# Minibinder replacements against an Aquirhabdus gamma carbonic anhydrase family protein

The target is a gamma carbonic anhydrase family protein from Aquirhabdus.

Target sequence: MLYCFEEYCPTTTVDSAETAWEGWVADSAAVIGQVRLGQSVSVWFGAVIRGDNALIEIGDFSNIQENSVLHTDAGITLSIGQYVTVGHQVTLHGCQIGDNSLIGINAVILNHAVIGKNCIIGANALIPERMVIPDNSIVMGSPGKIVKPASEAVEAMIRMSALHYAEHCKRFKTGLRIHTFE

Starting binder sequence: GKEKIKGLSADVVMDVYKSLDVSDYLNFDEFFAAFIEKLKKVAEEKNIDGEEDIKELEEIKRDNF

Predicted starting complex, target first:
């Protein structure tokens, strides 16, 4: 569901009459207030994106998977680049995530943390406030530590994941129907 | 033996990805398996030593996808 909060409604970055927004927001997801969705962004079941304090922006071809929570504080833009995969049950709070990065299942990223481009944040990792992860890093643990660089092959696999989700959500957009047991 | 190019470039990996149609596969696991198989064939054809890269991709897919 898309919700306006006071004068703020979610928007898309596509405003051309000849170019439709090709993203998807699952009915059980909540996208609230000052949220900007890029082209081909998908927001999956149970995810909550609450833009009540400051802007939350999500770049093209990024996906926000099941039960993930995106929130921020006043004065802190939460920004997600293009081709980003946010895995299941991730918590993002007031952070910046560079293009083509993957945030593993159940990871937590806190205020003012900066994740570079082409990064993997491993499953269940904690990225503390203000921690800066350089481009092309693989991070694991709680608290997170850089364990090795991300290769060019890893960079391509992350892109492949983002493109897969952008295509896969079309099957849900047209093929999902409410079922009842009689 | 012959000298090999060390490592898979993003261009080679993306070219292999683009040669596949996601809609031909039931799920990401099957798509990924086909992708790895084709990547191995292309690496052999181009005389690239991609064994460590492919192993890394399989590990990352297993642990994070």
């Amino acid at each position: 569901m898309l919700y306006c909060f006071e004068e703020y409604c979610p928007t898309t970055t596509v405003d051309s009459a000849e170019t439709a927004w090709e993203g998807w927001v699952a009915d059980s997801a909540a996208v609230i207030g000052q949220v900007r969705l890029g082209q081909s962004v998908s927001v999956w079941f149970g995810a909550v994106i609450r833009g009540d304090n400051a802007l939350i922006e999500i770049g093209d071809f990024s996906n926000i998977q099941e039960n993930s929570v995106l929130h921020t504080d006043a004065g802190i833009t939460l920004s997600i680049g293009q081709y980003v995969t946010v895995g299941h049950q991730v918590t993002l709070h007031g952070c910046q995530i560079g293009d083509n990065s993957l945030i593993g299942i159940n990871a937590v990223i806190l205020n003012h943390a900066v994740i570079g481009k082409n990064c993997i944040i491993g499953a269940n990792a904690l990225i503390p406030e203000r921690m800066v992860i350089p481009d092309n890093s693989i991070v694991m643990g709680s608290p997170g530590k850089i364990v090795k660089p991300a290769s060019e092959a890893v960079e391509a696999m992350i892109r492949m994941s983002a493109l897969h989700y952008a295509e896969h959500c079309k099957r849900f957009k047209t093929g999902l129907r409410i079922h009842t047991f009689e | 033996g012959k000298e090999k190019i060390k490592g898979l470039s993003a261009d080679v990996v993306m070219d292999v990805y683009k040669s596949l149609d996601v809609s031909d596969y039931l799920n990401f696991d099957e798509f990924f398996a086909a992708f790895i198989e084709k990547l191995k064939k292309v690496a052999e054809e181009k005389n690239i030593d991609g064994e460590e890269d492919i192993k890394e991709l399989e590990e990352i897919k297993r642990d994070n996808f």

All structures and binding outcomes here are computed predictions, and none has been measured.

## L26K and L57I

For binding to the target, L26K with L57I is predicted to be inconsequential. Binder position 26, in a loop, only grazes the target's Arg171 as either leucine or lysine. In helix 3, Leu57 rests against the target's Ala153, Val154 and Met157. Isoleucine gives up Val154, while the binder's Asp53 and Lys61 pick up Ala153 and Met157, respectively, which may compensate. The starting sequence remains the working design.

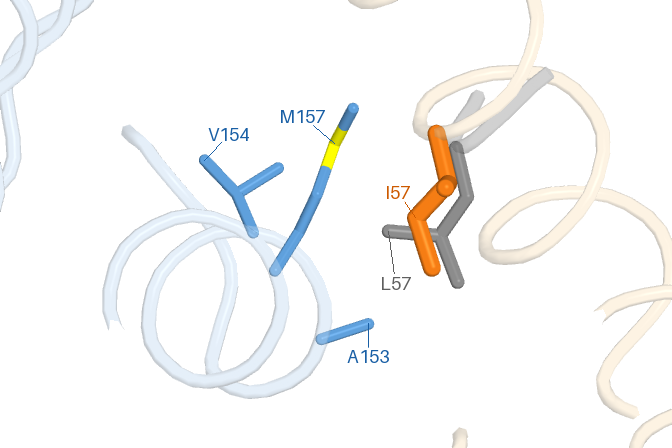
L57I beside the target's Ala153, Val154 and Met157, with the old side chain in gray, the new one in orange and target residues in blue. In every panel, a dashed line is a polar contact in that particular model; the description keeps to bonds found in a majority of the models.

## L8I and E56K

Relative to the working design, L8I with E56K weakens the predicted association with the target. Binder loop position 8 hardly reaches the target's Glu152 and Ala153 before or after. Glu56, in helix 3, forms a salt bridge with the target's Lys148, hydrogen-bonds to Ser151 and lies against Val154. Lysine loses these interactions and brings a like charge near Lys148. That is the likelier cause, although neither replacement is tested alone. Both are dropped.

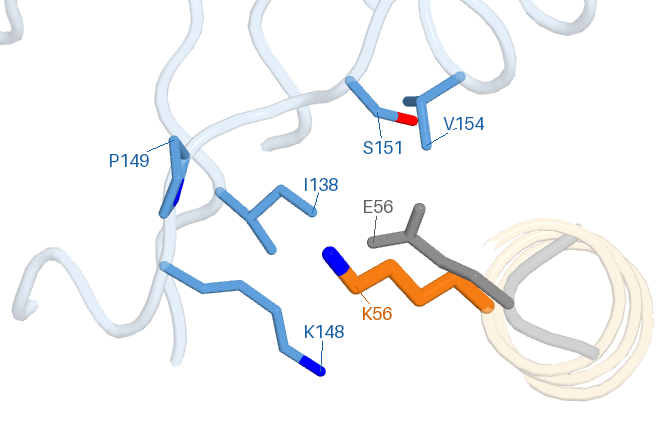
E56K with the target's Ile138, Lys148, Pro149, Ser151 and Val154.

## F28Y and L57M

Under F28Y and L57M, the interface with the target is expected to become stronger. In binder helix 2, Phe28 meets the target's Met160 and His164, whereas Tyr28 keeps only His164 in this model. Met57 stays on the target's Ala153 and Met157 but leaves Val154. The binder's Asp53 gains Ala153, and its Phe31 loses Met160.

These contacts do not readily explain the gain. Tyrosine adds a hydroxyl and methionine adds flexibility, and either could improve the fit. Both enter the working design.

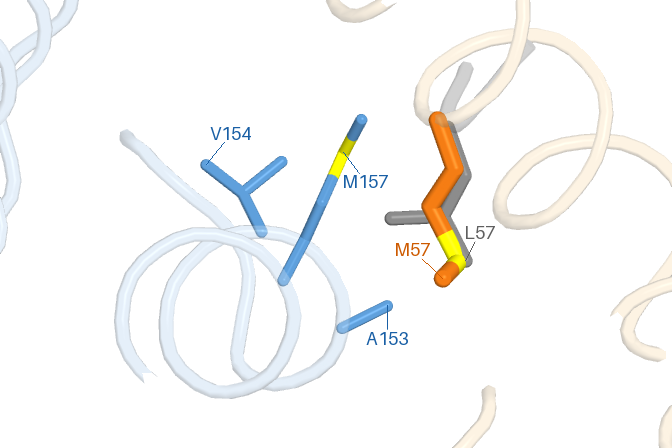
L57M with the target's Ala153, Val154 and Met157.

## F35Q and K61M

With F35Q and K61M the binder's predicted affinity for the target falls. Gln35, in helix 2, still touches the target's Met160, but a polar amide is probably a poorer partner for methionine than the ring of Phe35. In helix 3, Lys61 lies against the target's Met157, which Met61 only brushes. Either change could account for the loss, and neither is kept.

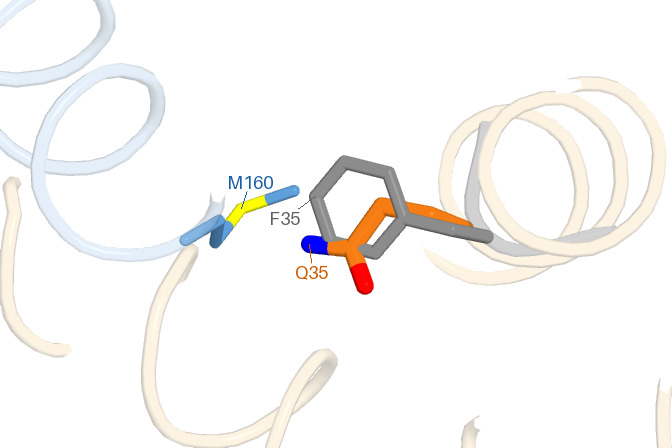
F35Q with the target's Met160.

## K2S

If we introduce K2S, we see steady binding in the prediction. Position 2 lies in a loop at the binder's N-terminus, and neither lysine nor serine makes lasting contact with the target, which fits the lack of effect. The working design keeps Lys2.

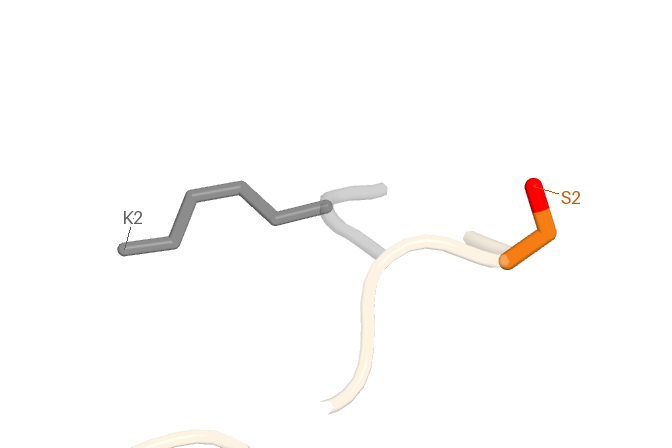
K2S, with the old binder overlaid on the new pose and no target residue near enough to draw.

## M14K and S23R

M14K and S23R together give what is predicted to be a better binder than the working design. Met14, in helix 1, sits on the target's Ala156 and Arg159, while Lys14 has no stable contact. In the following loop, Ser23 makes no lasting contact, but the longer Arg23 reaches the target's Glu167, where a positive side chain should be welcome.

The binder also shifts. Its Val22 gains the target's His164 and Glu167, and its Tyr17 trades Leu163 for Ala156. Binder Val13 leaves Ala156, and Ala10 loses its backbone hydrogen bond to the target's Glu152. The new loop contacts may outweigh these losses, but the credit belongs to the pair. Both are carried forward.

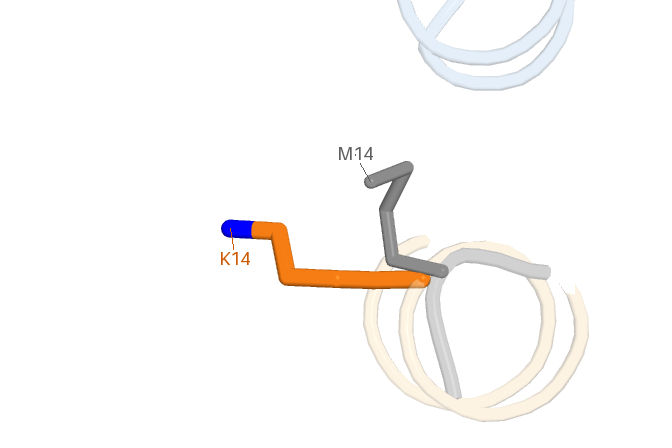
M14K, with the old binder overlaid on the new pose and no target residue near enough to draw.

## R23K

For predicted binding, R23K makes no appreciable difference. Binder Lys23 lies against the target's Glu167 just as Arg23 does. Both are long and positively charged, so the site does not seem to need arginine's guanidinium group in particular. Arg23 stays.

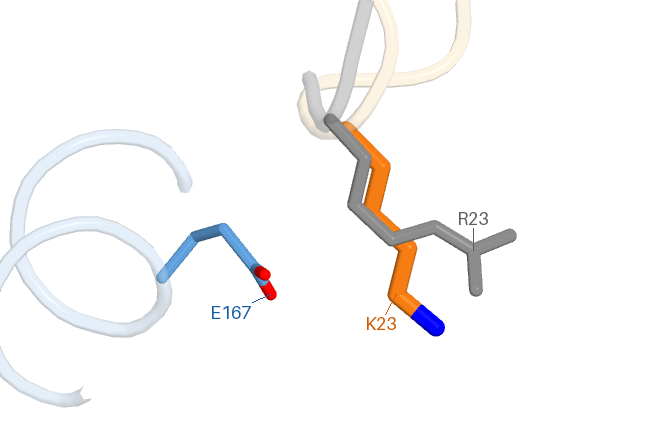
R23K with the target's Glu167.

## F32V

Compared with the working design, F32V weakens the modelled association. Phe32, in binder helix 2, presses on the target's Met157, while the much smaller valine only skims Met157 and Met160. The binder's Lys61 also loses Met157. Binder Phe35 gains the target's Ala156 and Met157, and Val13 gains Glu152, but these apparently do not make up for the missing ring. Phe32 is retained.

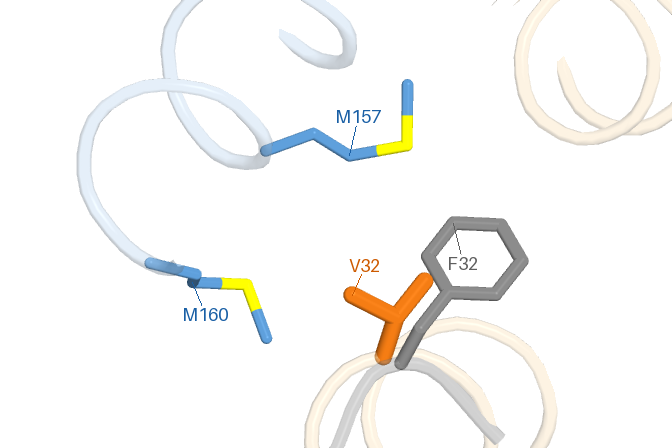
F32V with the target's Met157 and Met160.

## K61I

Under K61I, the interface is predicted to become much weaker. Binder Ile61 still touches the target's Met157, but the pose moves. The binder's Tyr28 loses Met160 and a hydrogen bond that it makes in the working design to the backbone of Met157, and its Tyr17 leaves Ala156. New contacts from binder Val13, Glu56 and Ile60 do not rescue the design.

Methionine at 61 also appears in a design predicted to bind less well, so lysine may offer something that a hydrophobic side chain lacks, perhaps a long stem with a tip suited to solvent. Lys61 stays.

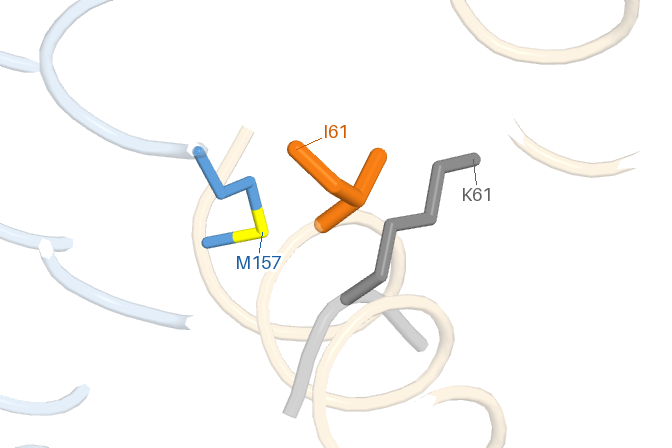
K61I with the target's Met157.

## Y28I and K61Y

When the binder is modified by Y28I and K61Y, its computed affinity falls. In the working design, Tyr28 lies across the target's Met160, Ser161 and His164 and hydrogen-bonds to the Met157 backbone. Isoleucine keeps the packing but has no hydroxyl for that bond. Binder Tyr61 makes only marginal contact with Met157, where lysine rests against it. Both changes plausibly contribute, and both are discarded.

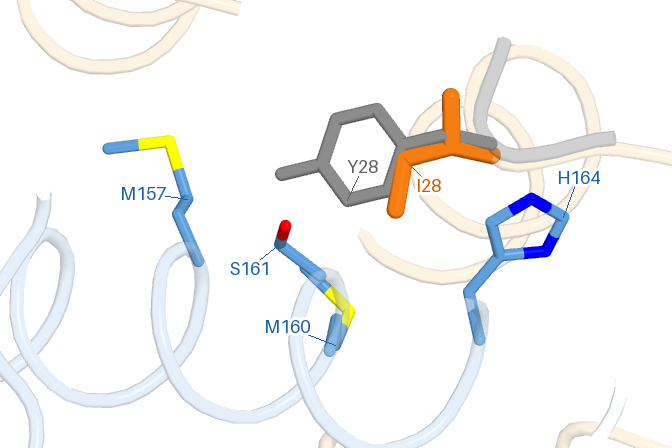
Y28I with the target's Met157, Met160, Ser161 and His164.

## F65M

If we introduce F65M, the prediction is much looser binding. Phe65, the binder's last residue, fits among the target's Leu102, Ile120, Met157, Ile158 and Ser161. Methionine reaches only Leu102 and Met157. This mostly nonpolar pocket appears to need the breadth of a ring, with hydrophobicity alone falling short. The working design keeps Phe65.

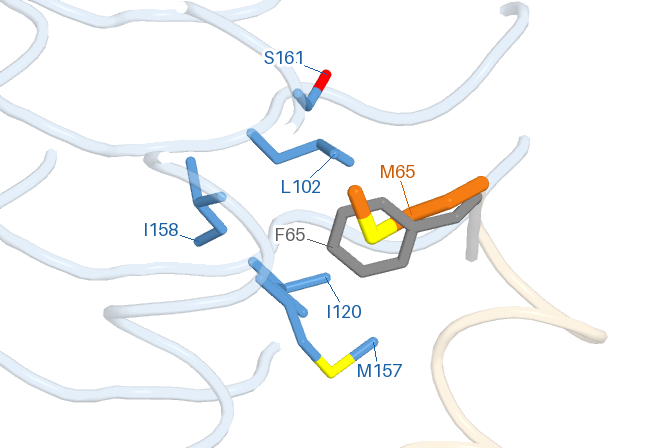
F65M with the target's Leu102, Ile120, Met157, Ile158 and Ser161.

## F35Y and F65V

F35Y and F65V in the binder: likely a far poorer binder than the working design. Tyr35 keeps the contact that Phe35 makes with the target's Met160. Val65, however, reaches only Leu102 in the target's pocket, and the neighbouring binder residue Asn64 loses Ile120. Binder Glu56 gains the target's Ser151 and Val154, seemingly to little effect. Given the F65M result, the underfilled pocket is the probable cause, though a cost from Tyr35 cannot be excluded. Neither replacement is adopted.

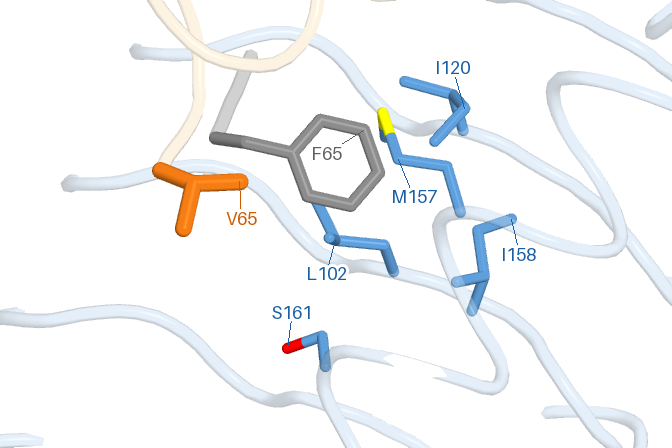
F65V with the target's Leu102, Ile120, Met157, Ile158 and Ser161.

## D24K and A34P

For binding to the target, D24K with A34P is predicted to be very harmful. Neither binder position has a lasting target contact before or after, so the effect is presumably indirect. Position 34 lies within helix 2, where proline would interrupt backbone hydrogen bonding and could displace the residues facing the target. Lys24 also reverses a charge in the preceding loop.

The binder's Tyr28 loses its hydrogen bond to the target's Met157, Tyr17 leaves Ala156 and Val22 leaves Glu167, although binder Ala10 and Glu56 gain contacts. The working design is unchanged.

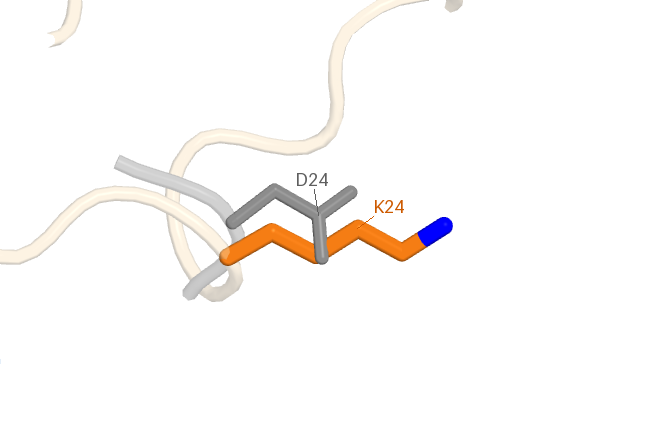
D24K, with no target residue near enough to draw.

## Y17W

Relative to the working design, Y17W weakens the predicted association. Tyr17, in binder helix 1, covers the target's Ala156, Arg159 and Met160. Tryptophan instead lies on Met160 and Ser161, and the pose changes. Binder Ala10, Val13 and Lys14 gain contacts, but Val22 and Arg23 both leave the target's Glu167, and Tyr28 loses its hydrogen bond to Met157. The larger ring seems to fit only by displacing other parts of the binder. Tyr17 stays.

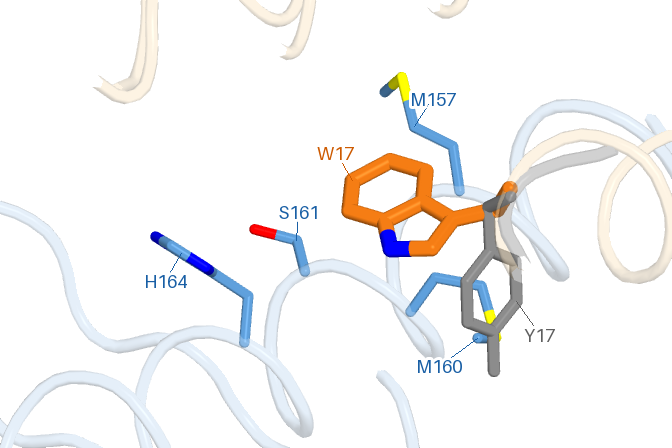
Y17W, with the old binder overlaid on the new pose, beside the target's Met157, Met160, Ser161 and His164.

## L26K and F32V

Under L26K and F32V, the modelled interface becomes weaker. Binder Leu26 lightly touches the target's His164, His168 and Arg171, and lysine grazes only Arg171. Val32 does contact the target's Met157 here, yet binder Lys61 again loses it. Binder Phe35 and Ile60 gain the target's Ala156 and Ile138, respectively. F32V alone is enough for a predicted loss, while L26K appears earlier in a neutral pair, so the missing ring is the likelier cause. Neither is kept.

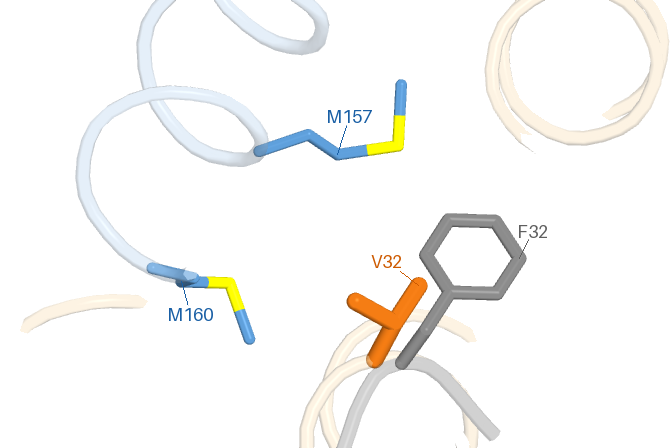
F32V with the target's Met157 and Met160.

## I60S and F65I

With I60S and F65I, the binder's predicted affinity falls sharply. Ile60, in helix 3, sits on the target's Val154 and Met157, which the small, polar serine scarcely reaches. Ile65, like valine at that position, retains only the target's Leu102. Binder Asn64 trades the target's Ile120 for a hydrogen bond to the Ala123 backbone, and Glu56 gains Ser151 and Val154. These additions apparently cannot offset the lost nonpolar packing. The share due to I60S is unknown, and both replacements are dropped.

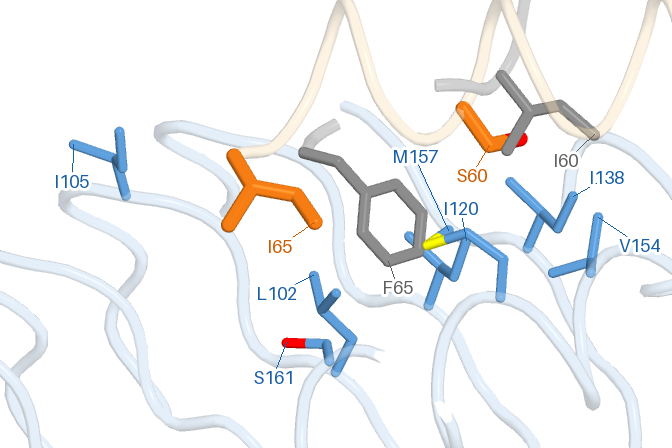
F65I and I60S with the target's Leu102, Ile105, Ile120, Ile138, Val154, Met157 and Ser161.

## F31L

If we introduce F31L, we see tighter binding in the prediction. In binder helix 2, Leu31 rests on the target's Met160 as Phe31 does. The contact changes lie elsewhere: binder Lys14 forms a salt bridge with the target's Glu152, Val13 also meets Glu152, and Val22 leaves Glu167. The smaller side chain may let helix 1 settle more favorably against the target. Leu31 joins the working design.

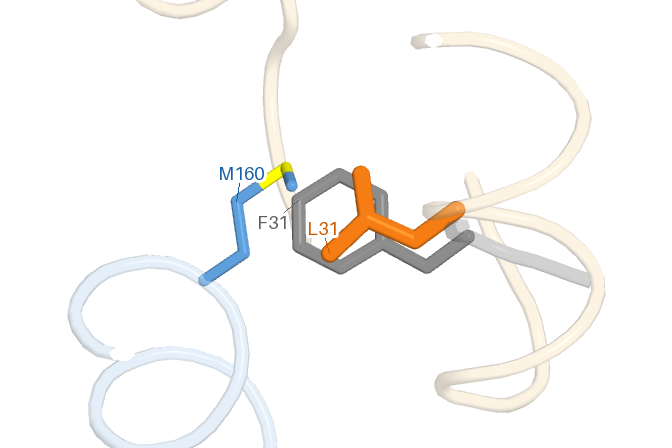
F31L with the target's Met160.

## The resulting design

The best design carries M14K, S23R, F28Y, F31L and L57M. It is predicted to bind far better than the starting binder, and its interface is modelled with confidence.

Final binder sequence: GKEKIKGLSADVVKDVYKSLDVRDYLNYDELFAAFIEKLKKVAEEKNIDGEEDIKEMEEIKRDNF

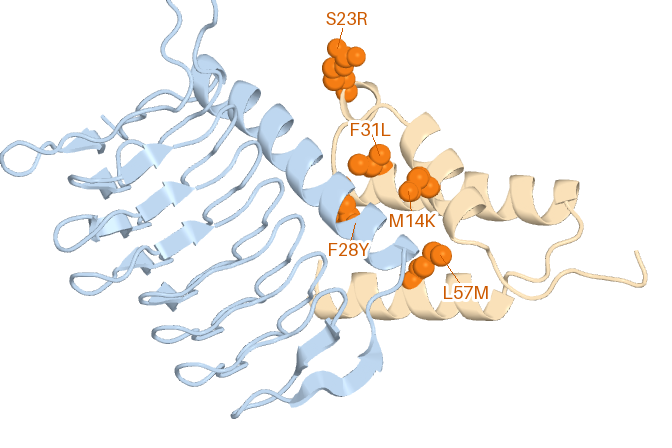
The whole final complex, with the target in pale blue, the binder in pale orange and side chains that differ from the start as orange spheres.

## What the target wants from a binder

The predictions favor nonpolar packing around the target's helical Met157 and Met160, together with a filled pocket at its Leu102, Ile120 and Ile158. On the binder, that means phenylalanine at 65 in the pocket and at 32 against Met157, which Met57, Ile60 and Lys61 also contact. Against Met160, leucine is preferred to phenylalanine at 31, and Phe35 is retained. Tyrosine suits 28, where it can hydrogen-bond to the target backbone, and it is preferred to tryptophan at 17.

Around this core, the favored design has complementary charges: binder Glu56 at the target's Lys148, Lys14 at Glu152, and Arg23 at Glu167, where lysine does about as well. Support for Glu56 and Lys14, as for the residues at 28, 35, 57 and 60, comes from paired replacements and is less certain.

The predictions argue most strongly against methionine, valine or isoleucine at binder position 65 and isoleucine at 61. They also disfavor valine at 32 and tryptophan at 17. Paired replacements further suggest avoiding a positive charge at 56 and a proline within helix 2, even at a position that does not touch the target.